The target was a bacteriocin immunity protein from Companilactobacillus.

Target sequence: MSNEKKMAELAKINELLEKLNKSVSKDDMSVKSAIQATYNQINKPEKDTQKYKQVPEAVQDLNRKLQNMAVAKKYHFSEEQNKVLNQLQSSSRGSLLGGSIGIINGAVFH

Starting antibody Fv, with heavy (HC) and light (LC) chains each numbered sequentially: VH: QVQLVQSGAEVKKPGASVKVSCKAFGYTFILTRHHWVRQAPGQGLEWVGWIRPFNGATNYAQKFQGRVTMTRDTSISTAYMELSRLRSDDTAVYYCARGLYRPHPFDIWGQGTMVTVSS VL: DIQMTQSPSSVSASVGDRVTIACRASESIGIFLNWYQQRPGKAPQLLIYATNQQGSGVPSRFSGSGSGTDFTLTINSLQPEDFATYYCQQYDDDDATFGGGTKLEIK

All structures and outcomes here came from computation, and none was measured in an experiment.

## Mutant 1: HC P103H

The mutation P103H in HC CDR3 sent computed binding sharply down, and the starting design was kept. HC Pro103 had only grazed target Gln36, yet with histidine there the antibody could not be placed reliably on the target. So slight a contact did not explain the loss. Proline may have mattered for the shape of the loop, or the larger ring may have lacked room.

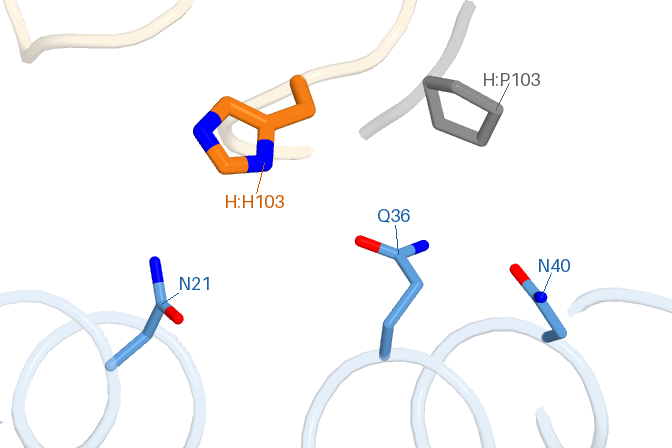
HC P103H laid onto the starting pose, with the old side chain in gray, the new one in orange, and target Asn21, Gln36 and Asn40 in blue. These views use one predicted model apiece and draw its polar contacts as dashes; the text counts only contacts that most of the models share.

## Mutant 2: LC S28D

With S28D in LC CDR1, predicted affinity stayed about level, so serine remained. Both side chains made only glancing contact with target Lys26. An aspartate can pair with a lysine, but no salt bridge formed at this edge of the interface.

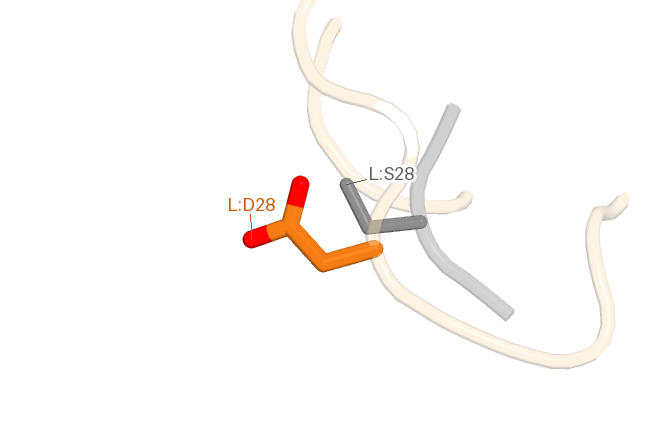
LC S28D, with no target residue near enough to be drawn.

## Mutant 3: LC D94Y

D94Y in LC CDR3 left computed binding essentially unchanged and was not adopted. LC Asp94 had both rested against target Lys22 and formed a salt bridge with it. Tyrosine kept the packing and gave up the charge pair. Either that salt bridge was worth little, or the ring's contact with the lysine made up for it.

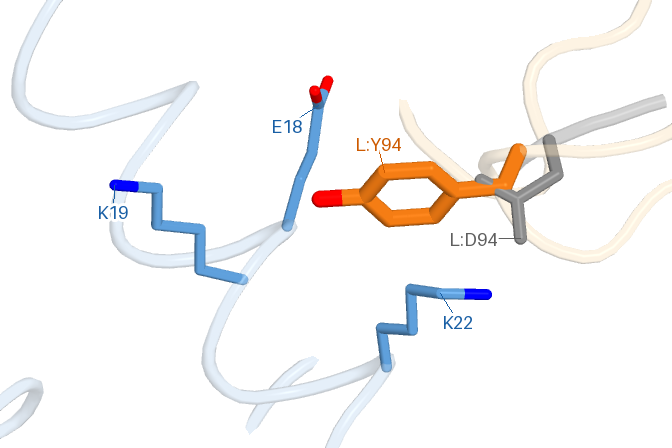
LC D94Y beside target Glu18, Lys19 and Lys22.

## Mutant 4: HC I30F

Predicted affinity fell steeply with I30F in HC CDR1, and isoleucine stayed. HC Ile30 had sat against target Met7 and Ala8, whereas the phenylalanine mutant gave no dependable model of the complex. Both side chains are hydrophobic, so the likely problem was shape: a long, rigid ring may not have fitted so close to the helix.

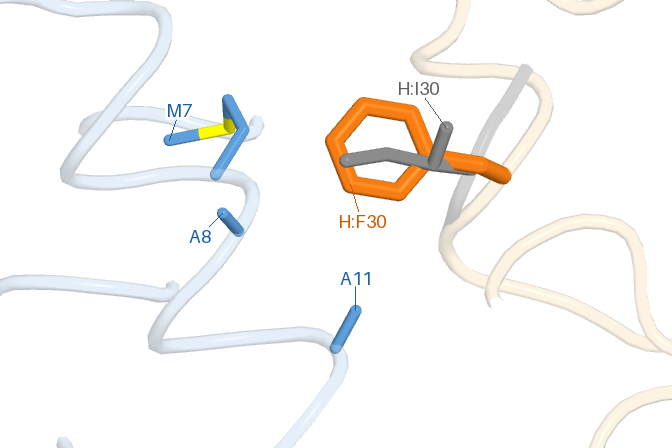
HC I30F with target Met7, Ala8 and Ala11.

## Mutant 5: HC P103N

Computed binding went down with P103N in HC CDR3, and the mutation was discarded. Asparagine brushed target Asn21 as well as Gln36. Nearby, HC Tyr101 gained a hydrogen bond to target Asn40, and HC Arg102 gained packing and a backbone hydrogen bond with target Glu18, while LC Asp93 stopped resting on target Lys22.

These shifts did not readily explain the decline. Since both replacements of HC Pro103 did harm, its restraint on the loop backbone was plausibly what counted.

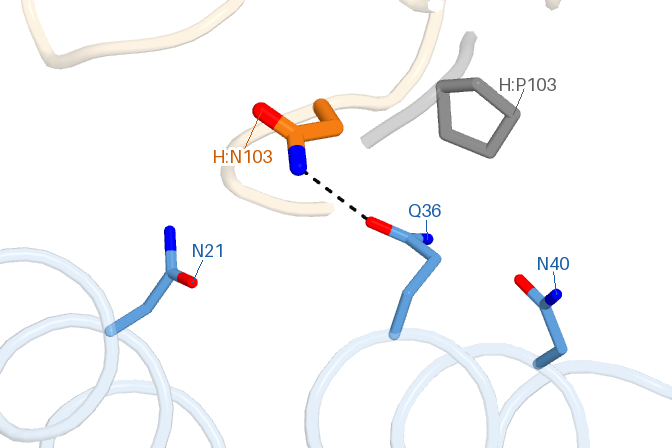
HC P103N near target Asn21, Gln36 and Asn40.

## Mutant 6: HC F54Q

F54Q in HC CDR2 made no appreciable difference to predicted affinity, and phenylalanine was retained. Its ring had covered target Ala8, Ala11 and Lys12, while glutamine packed only against Ala11. The contacts did not show why the smaller footprint was tolerated in this design.

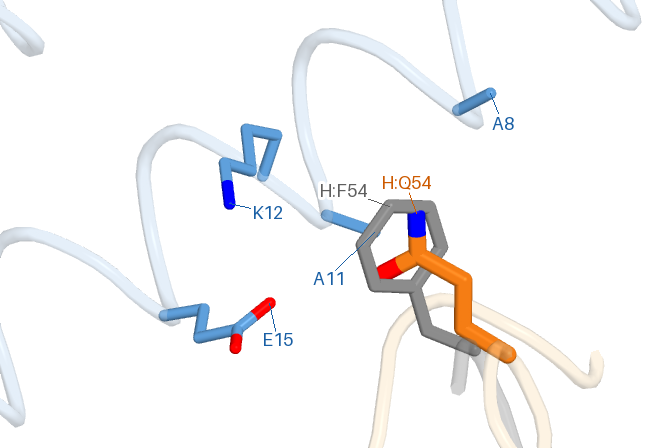
HC F54Q alongside target Ala8, Ala11, Lys12 and Glu15.

## Mutant 7: HC R33N

Computed binding held roughly steady with R33N in HC CDR1, which was not carried forward. HC Arg33 had formed a salt bridge with target Glu18, and the shorter, neutral asparagine made no lasting contact with the target. A new salt bridge between LC Asp93 and target Lys32 appeared, though it was unclear whether it compensated.

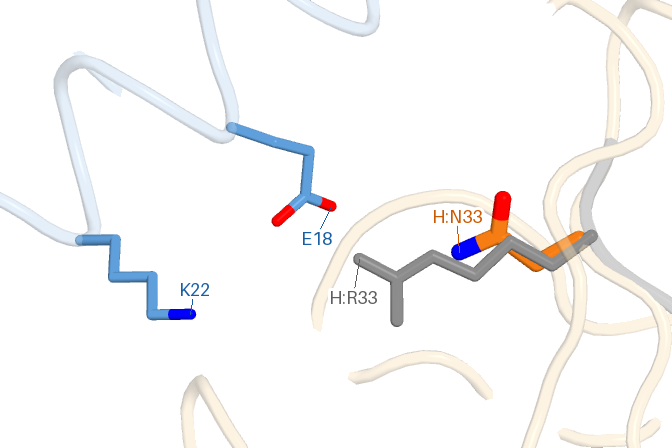
HC R33N with target Glu18 and Lys22.

## Mutant 8: HC R33M

At the same HC CDR1 position, R33M left predicted affinity about where it had been, and the starting design remained the best so far. Methionine also gave up the salt bridge to target Glu18 and found no stable partner, this time with no gain elsewhere. Together, the two mutants suggested that this bridge was dispensable, perhaps because HC Arg52 also paired with the same glutamate.

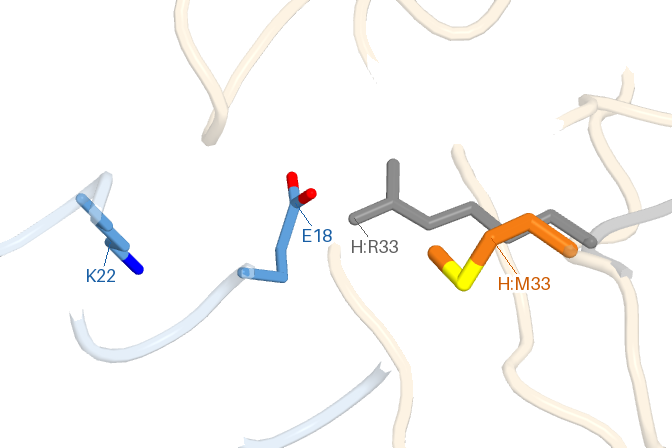
HC R33M near target Glu18 and Lys22.

## Mutant 9: HC T32H

With T32H in HC CDR1, computed binding went up, and this mutant became the best design so far. Neither threonine nor histidine touched the target consistently, and the only change in contacts was that LC Asp93 no longer packed against target Lys22. The contacts therefore did not explain the gain. One possibility was that histidine supported the loop that presented HC Ile30 and Leu31 to the target.

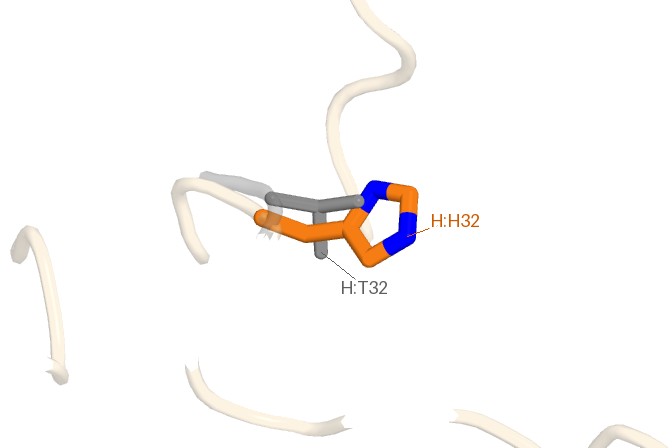
HC T32H, with no target residue within drawing range.

## Mutant 10: HC N55Y

Adding N55Y in HC CDR2 made predicted affinity rise substantially, giving HC T32H/N55Y as the best design so far. Asparagine had formed a hydrogen bond with target Glu15, and tyrosine lay against that residue instead. A broad ring can cover the carbon atoms of a glutamate side chain, which may have been worth more than a surface hydrogen bond competing with water.

The wider interface also adjusted. HC Ile30 traded target Met7 for Ala11, and HC Arg52 went from a salt bridge with target Glu18 to packing against it. HC Tyr101 reached target Lys44, while HC Arg102 lost packing with target Tyr39. Some of the gain may have come from these shifts.

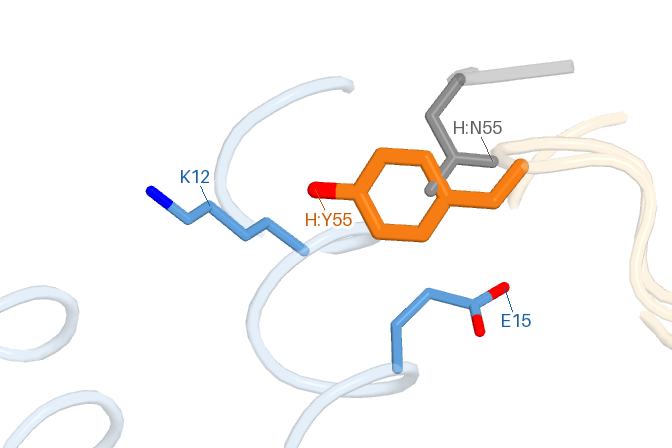
HC N55Y beside target Lys12 and Glu15.

## Mutant 11: HC Y101G

Y101G in HC CDR3 brought a large fall in predicted affinity and was rejected. In the best design so far, HC Tyr101 had spread across target Tyr39, Asn40, Asn43 and Lys44. Glycine left only a faint contact with target Tyr39. The neighbouring HC Arg102 also lost its packing against target Gln36 and its backbone hydrogen bond with Asn40.

The return of the salt bridge from HC Arg52 to target Glu18 did not make up the difference. Removing the ring probably cost a major packing surface, and glycine may also have loosened the loop.

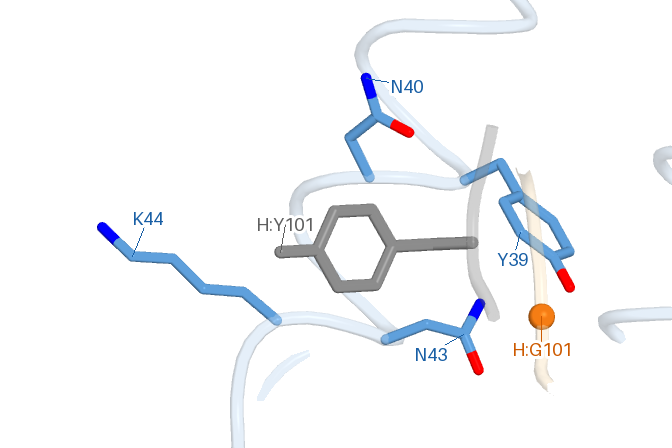
HC Y101G with target Tyr39, Asn40, Asn43 and Lys44.

## Mutant 12: HC Y55S

When Y55S was made in HC CDR2, computed binding went down, so tyrosine stayed. Serine replaced the packing against target Glu15 with a hydrogen bond, as the original asparagine had made. Other starting contacts returned too: HC Ile30 with target Met7, the HC Arg52 salt bridge with target Glu18, and LC Asp94 packing against target Lys22. Meanwhile HC Tyr101 lost target Lys44, and HC Arg102 lost its backbone hydrogen bond with target Asn40.

Both small polar residues thus trailed tyrosine, supporting the inference that this position rewarded surface coverage over hydrogen bonding.

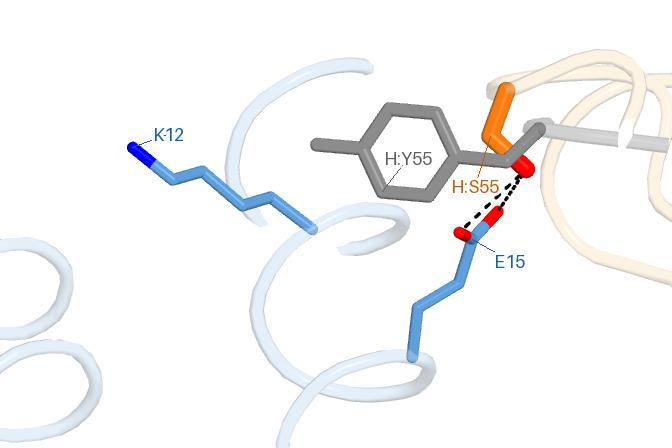
HC Y55S next to target Lys12 and Glu15.

## Mutant 13: HC R102T

Predicted affinity fell heavily with R102T in HC CDR3, and the best design so far was unchanged. In that design, HC Arg102 had formed a salt bridge with target Glu18, leaned on Gln36 and made a backbone hydrogen bond with Asn40. The threonine mutant yielded no trustworthy bound arrangement, so the loss could not be traced to any particular contact. A short, polar side chain may have covered too little of the target here.

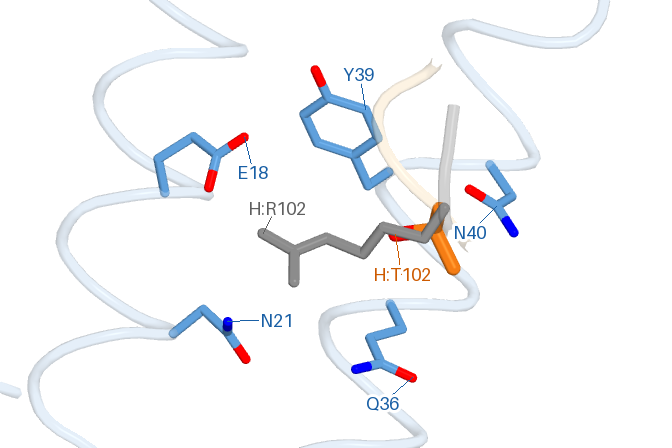
HC R102T laid onto the earlier design's pose, with target Glu18, Asn21, Gln36, Tyr39 and Asn40.

## Mutant 14: HC R102I

Predicted affinity rose with R102I in HC CDR3, making HC T32H/N55Y/R102I the best design so far. Isoleucine gave up the salt bridge to target Glu18, but it packed against both Gln36 and Tyr39 and kept the backbone hydrogen bond with Asn40. HC Arg52 regained its own bridge to target Glu18. HC Ile30 and LC Asp94 recovered packing against target Met7 and Lys22, respectively, while HC Phe54 lost a contact with target Glu15.

A positive charge was evidently not required at HC position 102. Threonine and isoleucine both branch close to the backbone, so their opposite outcomes pointed to nonpolar surface, which isoleucine and the long stem of arginine supply more generously.

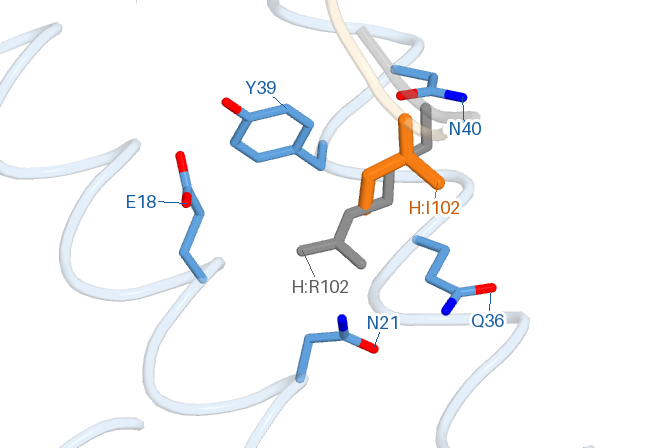
HC R102I among target Glu18, Asn21, Gln36, Tyr39 and Asn40.

## Mutant 15: HC F54V

F54V in HC CDR2 drove computed binding far down and was not kept. Valine reached only target Ala11, where phenylalanine had also covered Ala8 and Lys12. HC Ile30 lost its contact with target Ala11. HC Tyr101 left target Asn40 and Asn43, gaining packing against Asn14 and Glu15 and a backbone hydrogen bond with Tyr39.

Glutamine had shrunk the same footprint without penalty, so the lost ring contacts alone were not a sufficient explanation. The short, branched valine may have disturbed how the antibody sat, or the position may have become more sensitive after HC T32H/N55Y/R102I. The two mutations were made in different designs, which left the question open.

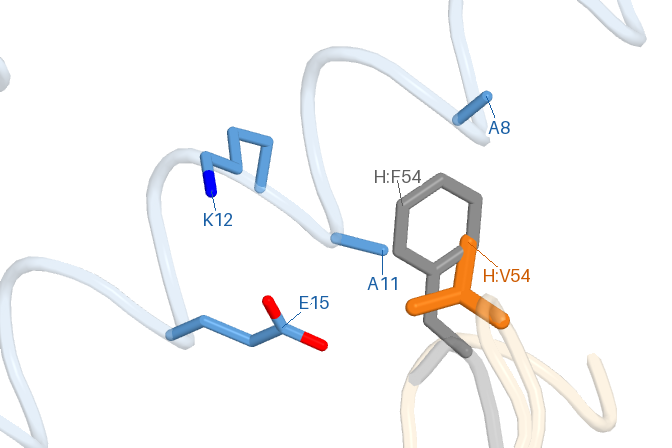
HC F54V beside target Ala8, Ala11, Lys12 and Glu15.

## The resulting design and the target's preferences

The best design overall was HC T32H/N55Y/R102I, with the LC unchanged. Its predicted affinity was far above that of the start, and its interface was modelled with confidence.

Final sequence: VH: QVQLVQSGAEVKKPGASVKVSCKAFGYTFILHRHHWVRQAPGQGLEWVGWIRPFYGATNYAQKFQGRVTMTRDTSISTAYMELSRLRSDDTAVYYCARGLYIPHPFDIWGQGTMVTVSS VL: DIQMTQSPSSVSASVGDRVTIACRASESIGIFLNWYQQRPGKAPQLLIYATNQQGSGVPSRFSGSGSGTDFTLTINSLQPEDFATYYCQQYDDDDATFGGGTKLEIK

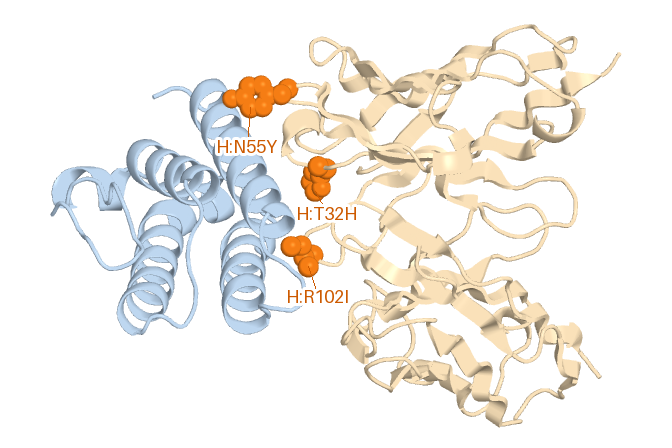
The whole final complex, with the target in pale blue, the antibody in pale orange and the HC T32H/N55Y/R102I side chains as orange spheres.

The predictions favored HC side chains that packed broadly over two helical stretches of the target. Along target Gln36 to Lys44, they favored a large ring at HC 101, as in tyrosine, and nonpolar bulk at HC 102, where isoleucine did best. Along target Met7 to Glu15, they favored aliphatic HC Ile30 and aromatic HC Tyr55, with phenylalanine the safest choice at HC 54. HC Thr28 and Leu31 also contacted this stretch and target Asp48, but were never varied. HC His32 and Pro103 were preferred despite little or no direct contact, possibly for loop shape.

Individual charge pairs appeared less decisive. HC Arg33 and Arg52 faced the target's acidic Glu15 and Glu18 patch, and LC Asp92, Asp93 and Asp94 paired with target Lys26, Lys32 and Lys22, respectively. Of these, only HC Arg33 and LC Asp94 were mutated, both in the starting design and with little effect.

The predictions argued against a bulky phenylalanine at HC 30, valine at HC 54, small polar residues at HC 55 or 102, removal of the HC Tyr101 ring, and histidine or asparagine in place of HC Pro103.